Substitutions in a minibinder against Mediator subunit 18

The target is Mediator of RNA polymerase II transcription subunit 18 from Caenorhabditis elegans.

Target sequence: MDNLVDIDEDGTQEKLSVNSTPYQTQECVLYGSIFAKNVPDLERRLAGLCDPGCEEFFEHEMSFSLRSSGIMDIKTDIKLRRRFRTEHRIQNYWQLKYIGVPEPDQKCPTIVRKEISSLVHSQDMMTYAKSLGLRMDYEYMTQGKLWTKGNIKILHSILTSTSRAGTYDSNSIKSVSDSALVEISISLPESAEYMPAAKSLRDFADQLMPLVNMEKVDYWKKMFPAQAAPRR

Starting binder sequence: PFTPYEFLMMLLAGLERYLEANPEGRETAHIRVVVVGSHGPFTVEFTKDLEKARRLIEEFGRSR

All structures and outcomes here are computed predictions, unverified by measurement.

Candidate 1. Problem: The starting binder is the first reference. Its strand residue Val34 rests against target Leu16 and shares a backbone hydrogen bond with Leu119, while its loop residue Gly37 grazes target Tyr23. Judge V34H/G37Y: does predicted binding drop? Solution: Yes, it drops, so the reference stays. His34 keeps the backbone bond but trades target Leu16 for Ile7, Gln13 and Leu119, and Tyr37 meets target Tyr23. The added bulk may be what shifts the binder, though neither substitution can be blamed alone.

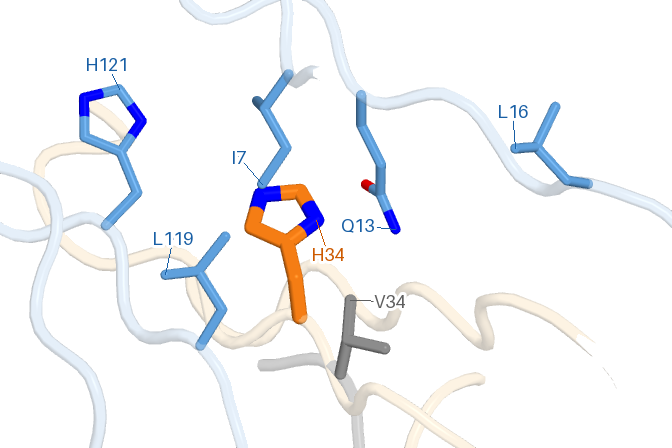
V34H near target Ile7, Gln13, Leu16 and Leu119, with the old side chain gray, the new one orange and target residues blue. These views use one predicted model apiece and draw its polar contacts as dashes; a bond that most other predictions lack is treated as absent in the text.

Candidate 2. Problem: Ile31, on the binder's first strand, lies against target Tyr128. Is I31H worth making? Solution: Not for binding; no change is expected, and it is set aside. His31 still touches target Tyr128 and adds a hydrogen bond to Ser122. That bond may only repay the cost of taking a polar ring out of water.

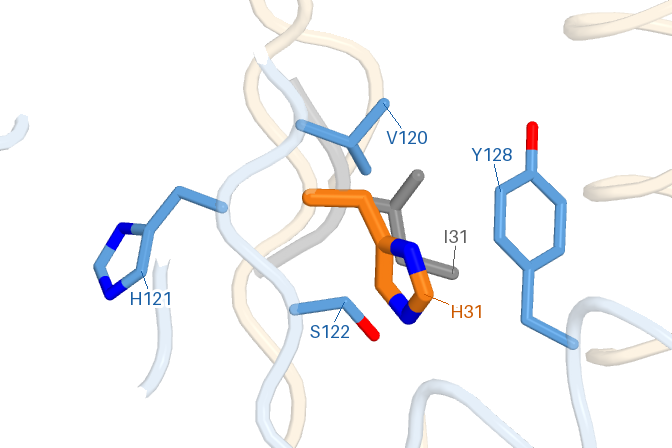
I31H beside target Ser122 and Tyr128.

Candidate 3. Problem: Binder helix residue Arg17 hydrogen-bonds to the backbone of target Ser131. Binder strand residue Arg32 forms a salt bridge with target Glu14 and pairs with the backbone of His121. What does R17H/R32N do to affinity? Solution: It lowers predicted affinity and is dropped. The binder cannot be placed reliably, so its new contacts are unknown. Shorter side chains may fail to reach the arginines' partners.

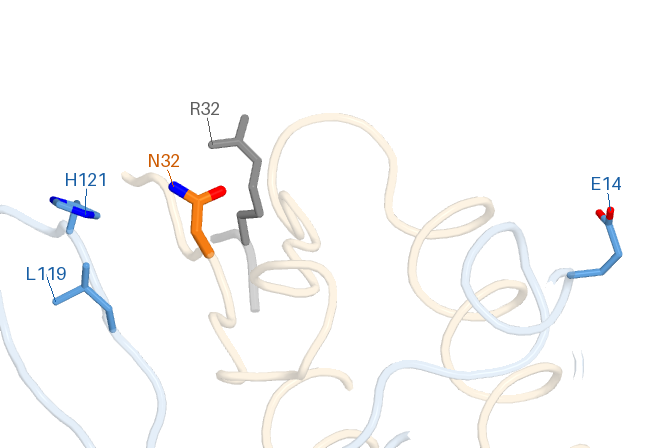
R32N with target Glu14, Leu119 and His121.

Candidate 4. Problem: Val44, on the binder's second strand, has no lasting contact with the target. Is V44Q positive, negative or null for affinity? Solution: Null, by prediction, and valine stays. Gln44 makes no lasting contact either, which probably explains why a polar amide is tolerated, although contacts elsewhere rearrange.

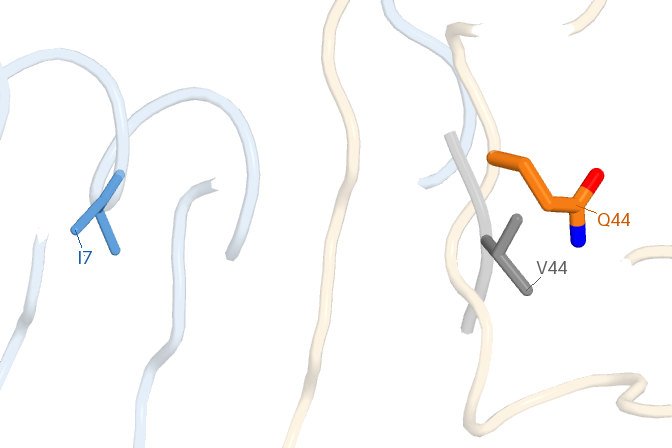
V44Q with target Ile7.

Candidate 5. Problem: In the binder's loops, His39 brushes target Tyr23 and Lys48 has no regular target partner. Judge H39K/K48Y: does modelled binding drop? Solution: No, it holds steady, and the reference stands. Neither new side chain engages the target consistently. The shifted binder loses backbone bonds to target Leu119 and His121 but gains one to Ser122, along with packing that may compensate.

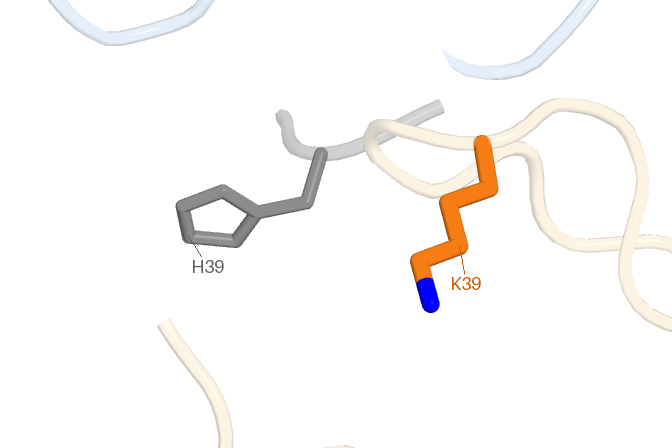
H39K, with the old binder laid onto the new pose and no target residue near enough to draw.

Candidate 6. Problem: Binder Ile31 contacts target Tyr128, while Phe42, on the binder's second strand, makes no persistent target contact. Is I31W/F42W worth making? Solution: Probably not; binding is predicted to fall, and both are discarded. No dependable arrangement of the complex emerges to explain why. Tryptophan could crowd the interface at position 31 or disturb the binder at 42.

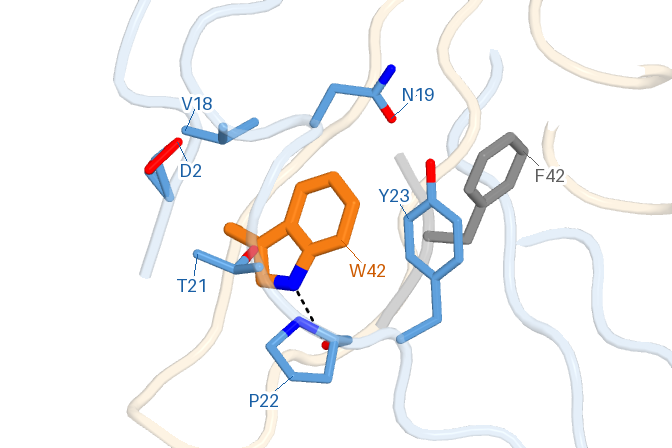
F42W near target Val18, Pro22 and Tyr23, with the old binder overlaid on the new pose.

Candidate 7. Problem: Phe46, on the binder's second strand, only skims target Tyr128. What does F46L do to affinity? Solution: It leaves predicted affinity about unchanged and is not kept. Leu46 gives up that faint contact, and the repositioned binder gains contacts with target Met72 while losing hydrogen bonds to His121 and Asp124. The ring apparently contributes little.

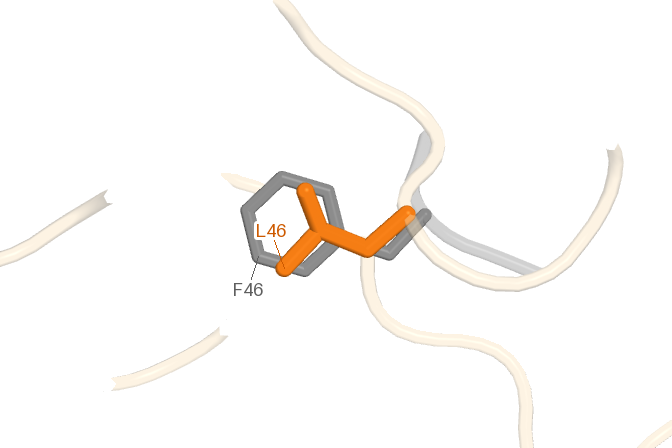
F46L, with the old binder superimposed on the new pose and no target residue within drawing range.

Candidate 8. Problem: Binder loop residue Phe2 nestles against target Leu66 and Tyr98, with a backbone hydrogen bond to the latter. Is F2M positive, negative or null for affinity? Solution: Slightly positive, the prediction says, and this becomes the reference. Met2 retains only the packing against target Tyr98. A flexible hydrophobic chain may settle more easily here, but the contacts themselves do not explain the gain.

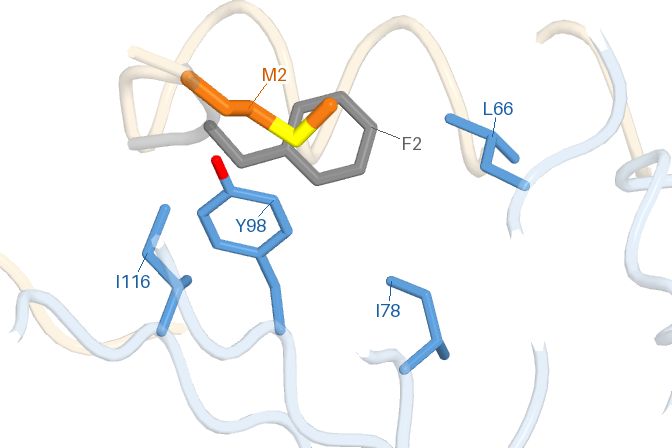
F2M among target Leu66, Ile78, Tyr98 and Ile116.

Candidate 9. Problem: Binder Met2 leans on target Tyr98, and binder strand residue Val35 lightly touches target Ile116, Ser117 and Ser118. Judge M2Q/V35F: does predicted binding drop? Solution: Yes, it drops, and neither is kept. Phe35 presses against those three residues and target Tyr23, while Gln2 exchanges its packing for a backbone bond to target Lys114. Glutamine may suit this hydrophobic patch poorly, or the new ring may displace the binder.

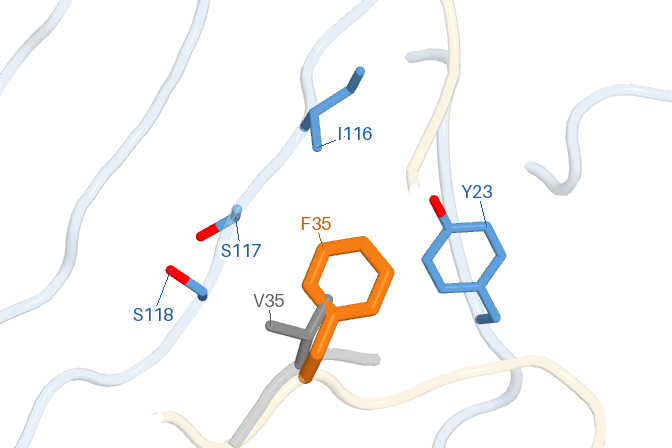
V35F with target Tyr23, Ile116, Ser117 and Ser118, the old binder laid onto the new pose.

Candidate 10. Problem: In the reference, binder Arg32 now only grazes target Leu119, Val120 and His121, and binder Val34 pairs with the backbone of Leu119. Is R32Y/V34W worth making? Solution: Probably not; weaker binding is predicted, so the reference remains. Tyr32 takes over the bond to target Leu119 and touches Ile7, while Trp34 meets the target's N-terminal residues and Tyr23. The two large rings seem to slide the strand pairing along by two residues.

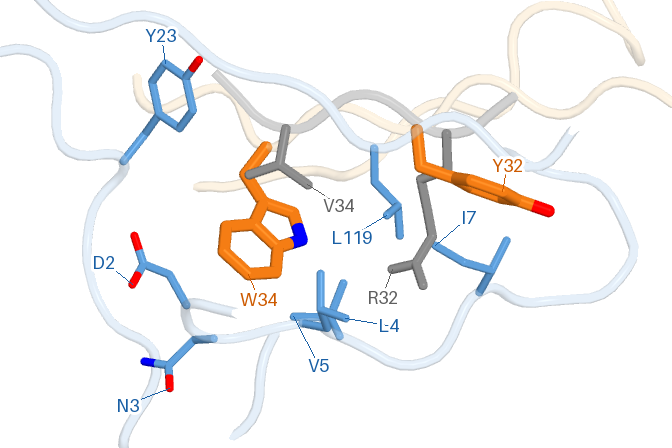
R32Y/V34W near target Leu4, Ile7, Tyr23 and Leu119, with the old binder overlaid on the new pose.

Candidate 11. Problem: Binder helix residue Met10 touches target Leu66, and binder Val34 bonds to the backbone of target Leu119. What does M10F/V34T do to affinity? Solution: It leaves computed affinity about the same, and the pair is not adopted. Phe10 reaches target Leu66, Leu132 and Leu134, while Thr34 keeps the backbone bond and contacts target Leu4 and Leu119. Losses elsewhere, including binder Tyr18's hydrogen bond to target Asp124, may cancel the extra packing.

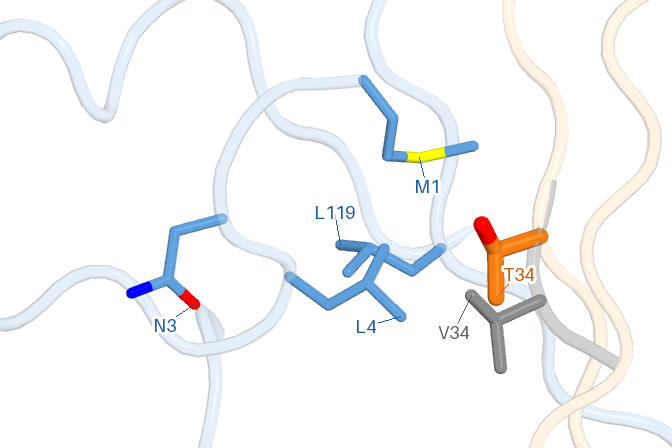
V34T with target Met1, Asn3, Leu4 and Leu119.

Candidate 12. Problem: Binder Arg32 sits at the fringe of target Leu119, Val120 and His121. Is R32F positive, negative or null for affinity? Solution: Negative, by prediction, so arginine stays. Phe32 lies against target His121, but the binder moves and its Val34 loses the backbone bond to target Leu119. A flexible, charged side chain seems to suit this strand position better than a hydrophobic ring.

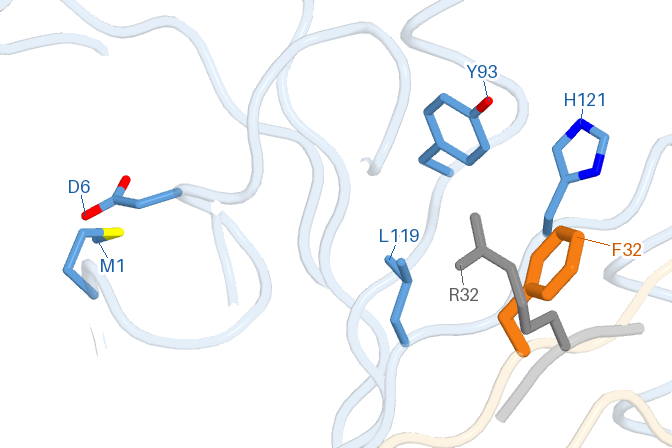
R32F near target Tyr93, Leu119 and His121.

Candidate 13. Problem: Gly14, in the binder's first helix, just reaches target Tyr128, Ser131 and Leu132, and binder Ile31 rests on that same tyrosine. Judge G14H/I31Q: does predicted binding drop? Solution: Yes, it drops sharply, and the pair is rejected. There is no trustworthy placement from which to read contacts. Since position 31 tolerates a polar histidine, crowding at position 14 is a plausible cause, though it is not isolated.

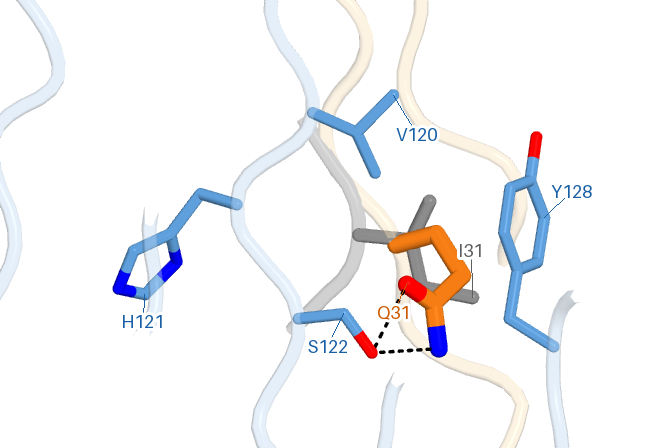
I31Q with target Val120, His121, Ser122 and Tyr128.

Candidate 14. Problem: Binder helix residue Leu15 makes only glancing contact with target Tyr128, and binder Val34 holds its backbone bond to target Leu119. Is L15F/V34T worth making? Solution: Probably, yes. A large gain in binding is predicted, making this the reference. With the binder unmoved, Phe15 packs against target Tyr128, Thr34 preserves the backbone bond, and binder Ile31 gains contact with target Ser122. The ring may fill space beside the tyrosine, while branched threonine suits a strand. The neutral result for M10F/V34T hints that Phe15 matters, but neither substitution is tested alone.

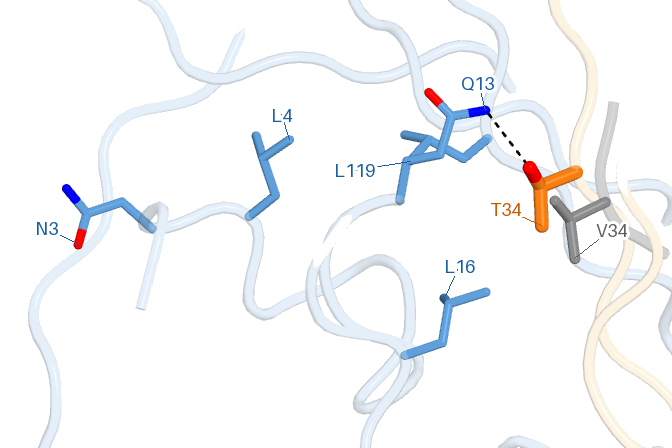
V34T with target Leu4, Gln13, Leu16 and Leu119.

Candidate 15. Problem: Binder Met2 now contacts target Tyr98 and Ile116, and binder Arg17 bonds to the backbone of target Ser131. What does M2Y/R17T do to affinity? Solution: It leaves modelled affinity essentially unchanged, so the reference holds. Tyr2 covers target Leu66 and Tyr98 and makes backbone bonds to Gln24 and Tyr98. The shorter Thr17 touches target Ser131 without the hydrogen bond, so gains and losses may balance.

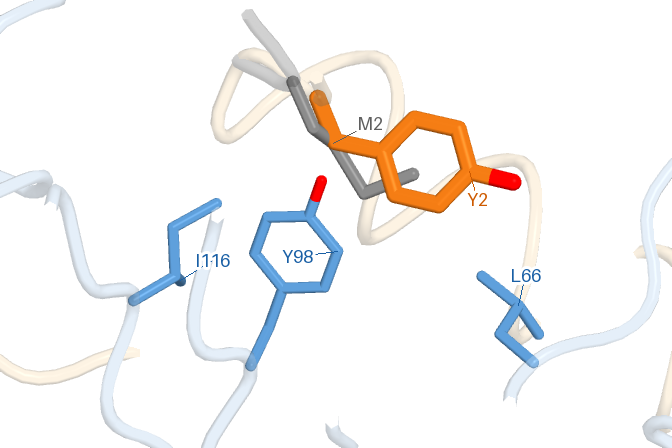
M2Y near target Leu66, Tyr98 and Ile116, with the old binder superimposed on the new pose.

Candidate 16. Problem: Binder Gly14 skims target Tyr128, Ser131 and Leu132, while the binder's C-terminal Arg64 has no settled target contact. Is G14L/R64Q positive, negative or null for affinity? Solution: Strongly negative, the prediction says, and the pair is dropped. Leu14 meets target Ile71 and Leu132, and Gln64 meets target Tyr23, but the binder's helix loses its earlier contacts with target Leu66, Ser131 and Leu132. As with G14H/I31Q, a side chain at position 14 probably obstructs the close approach of the helices.

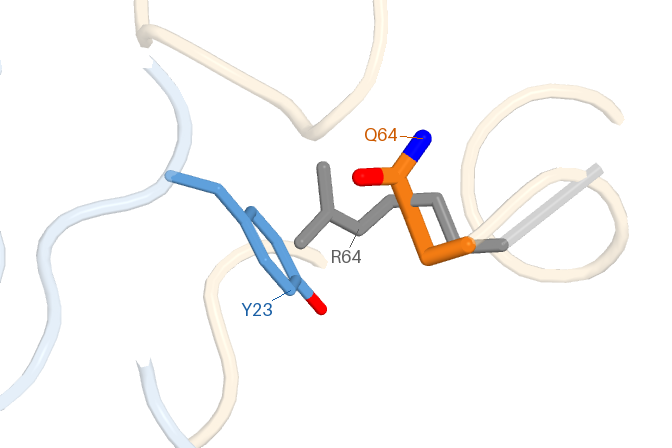
R64Q beside target Tyr23, with the old binder laid onto the new pose.

Candidate 17. Problem: Binder helix residue Phe7 sits on target Leu96, Tyr98 and Ile116, and binder loop residue Ser38 brushes target Pro22, Tyr23 and Glu190. Judge F7L/S38V: does predicted binding drop? Solution: No, it holds steady, and the reference is retained. The smaller Leu7 keeps target Leu96 and Ile116 but loses Tyr98. Val38 may make up the difference by bonding to the backbone of target Pro22 and packing against Tyr23.

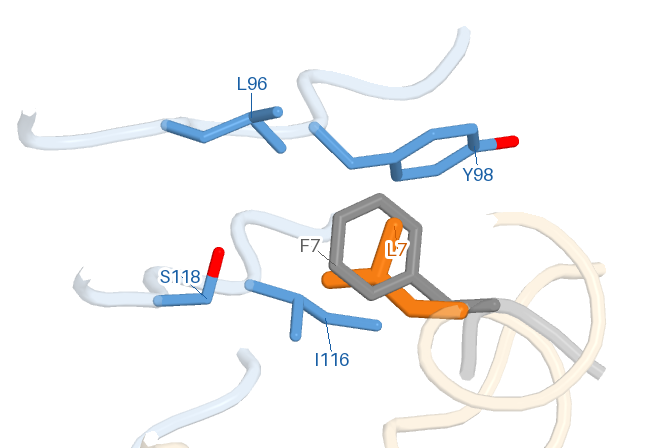
F7L among target Leu96, Tyr98, Ile116 and Ser118.

Candidate 18. Problem: The binder's terminal residues, Pro1 and Arg64, both lack stable contact with the target. Is P1N/R64Q worth making? Solution: Probably, yes. A slight gain in binding is predicted, and both are kept. Asn1 hydrogen-bonds to the backbone of target Val101 and rests against Lys114, whereas Gln64 only grazes target Tyr23. Asparagine's amide offers a bond that proline's ring cannot, which may help, though the two contributions are not separated.

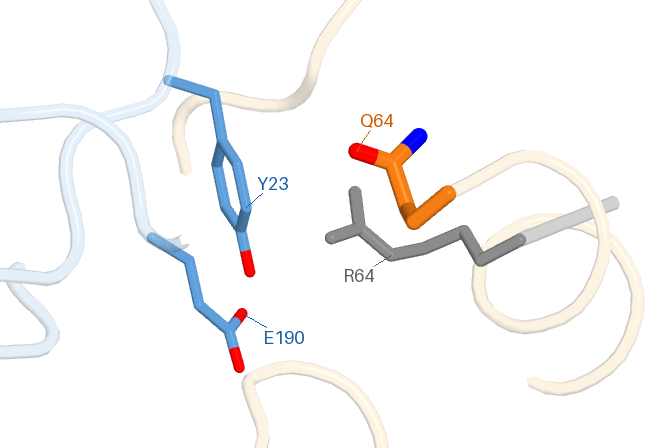
R64Q with target Tyr23 and Glu190.

The best design overall is candidate 18, which carries P1N/F2M/L15F/V34T/R64Q and is predicted to bind far better than the start.

Final binder sequence: NMTPYEFLMMLLAGFERYLEANPEGRETAHIRVTVVGSHGPFTVEFTKDLEKARRLIEEFGRSQ

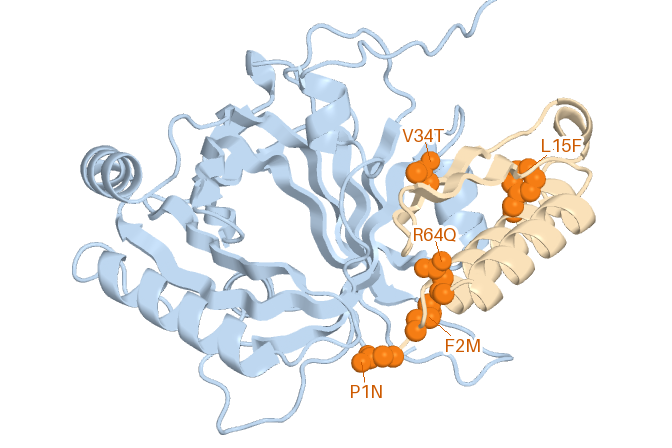
The whole final complex, with the target pale blue, the binder pale orange and side chains that differ from the start as orange spheres.

Against this target, the predictions favor a binder helix with a hydrophobic face. Binder Phe7, Met10 and Leu11 cover target Leu66, Leu96, Tyr98, Ile116 and Leu132, while binder Phe15 and Tyr18, joined by strand residue Ile31, gather around target Tyr128. Binder Arg17 and Tyr18 add hydrogen bonds to target Ser131 and Asp124, respectively. Binder position 14 appears best left as glycine, since both candidates that enlarge it fare far worse.

The predictions also favor a binder strand that pairs its backbone with target Leu119 and His121, with arginine at binder position 32 and a small branched residue at 34. The largest predicted gain comes from Thr34 together with Phe15. Smaller gains accompany a flexible, hydrophobic Met2 against target Tyr98 and amide side chains at the binder's two ends. They disfavor bulky rings at binder positions 32 and 34, and possibly tryptophan at 31 or phenylalanine at 35, where extra bulk risks pushing the strand out of place.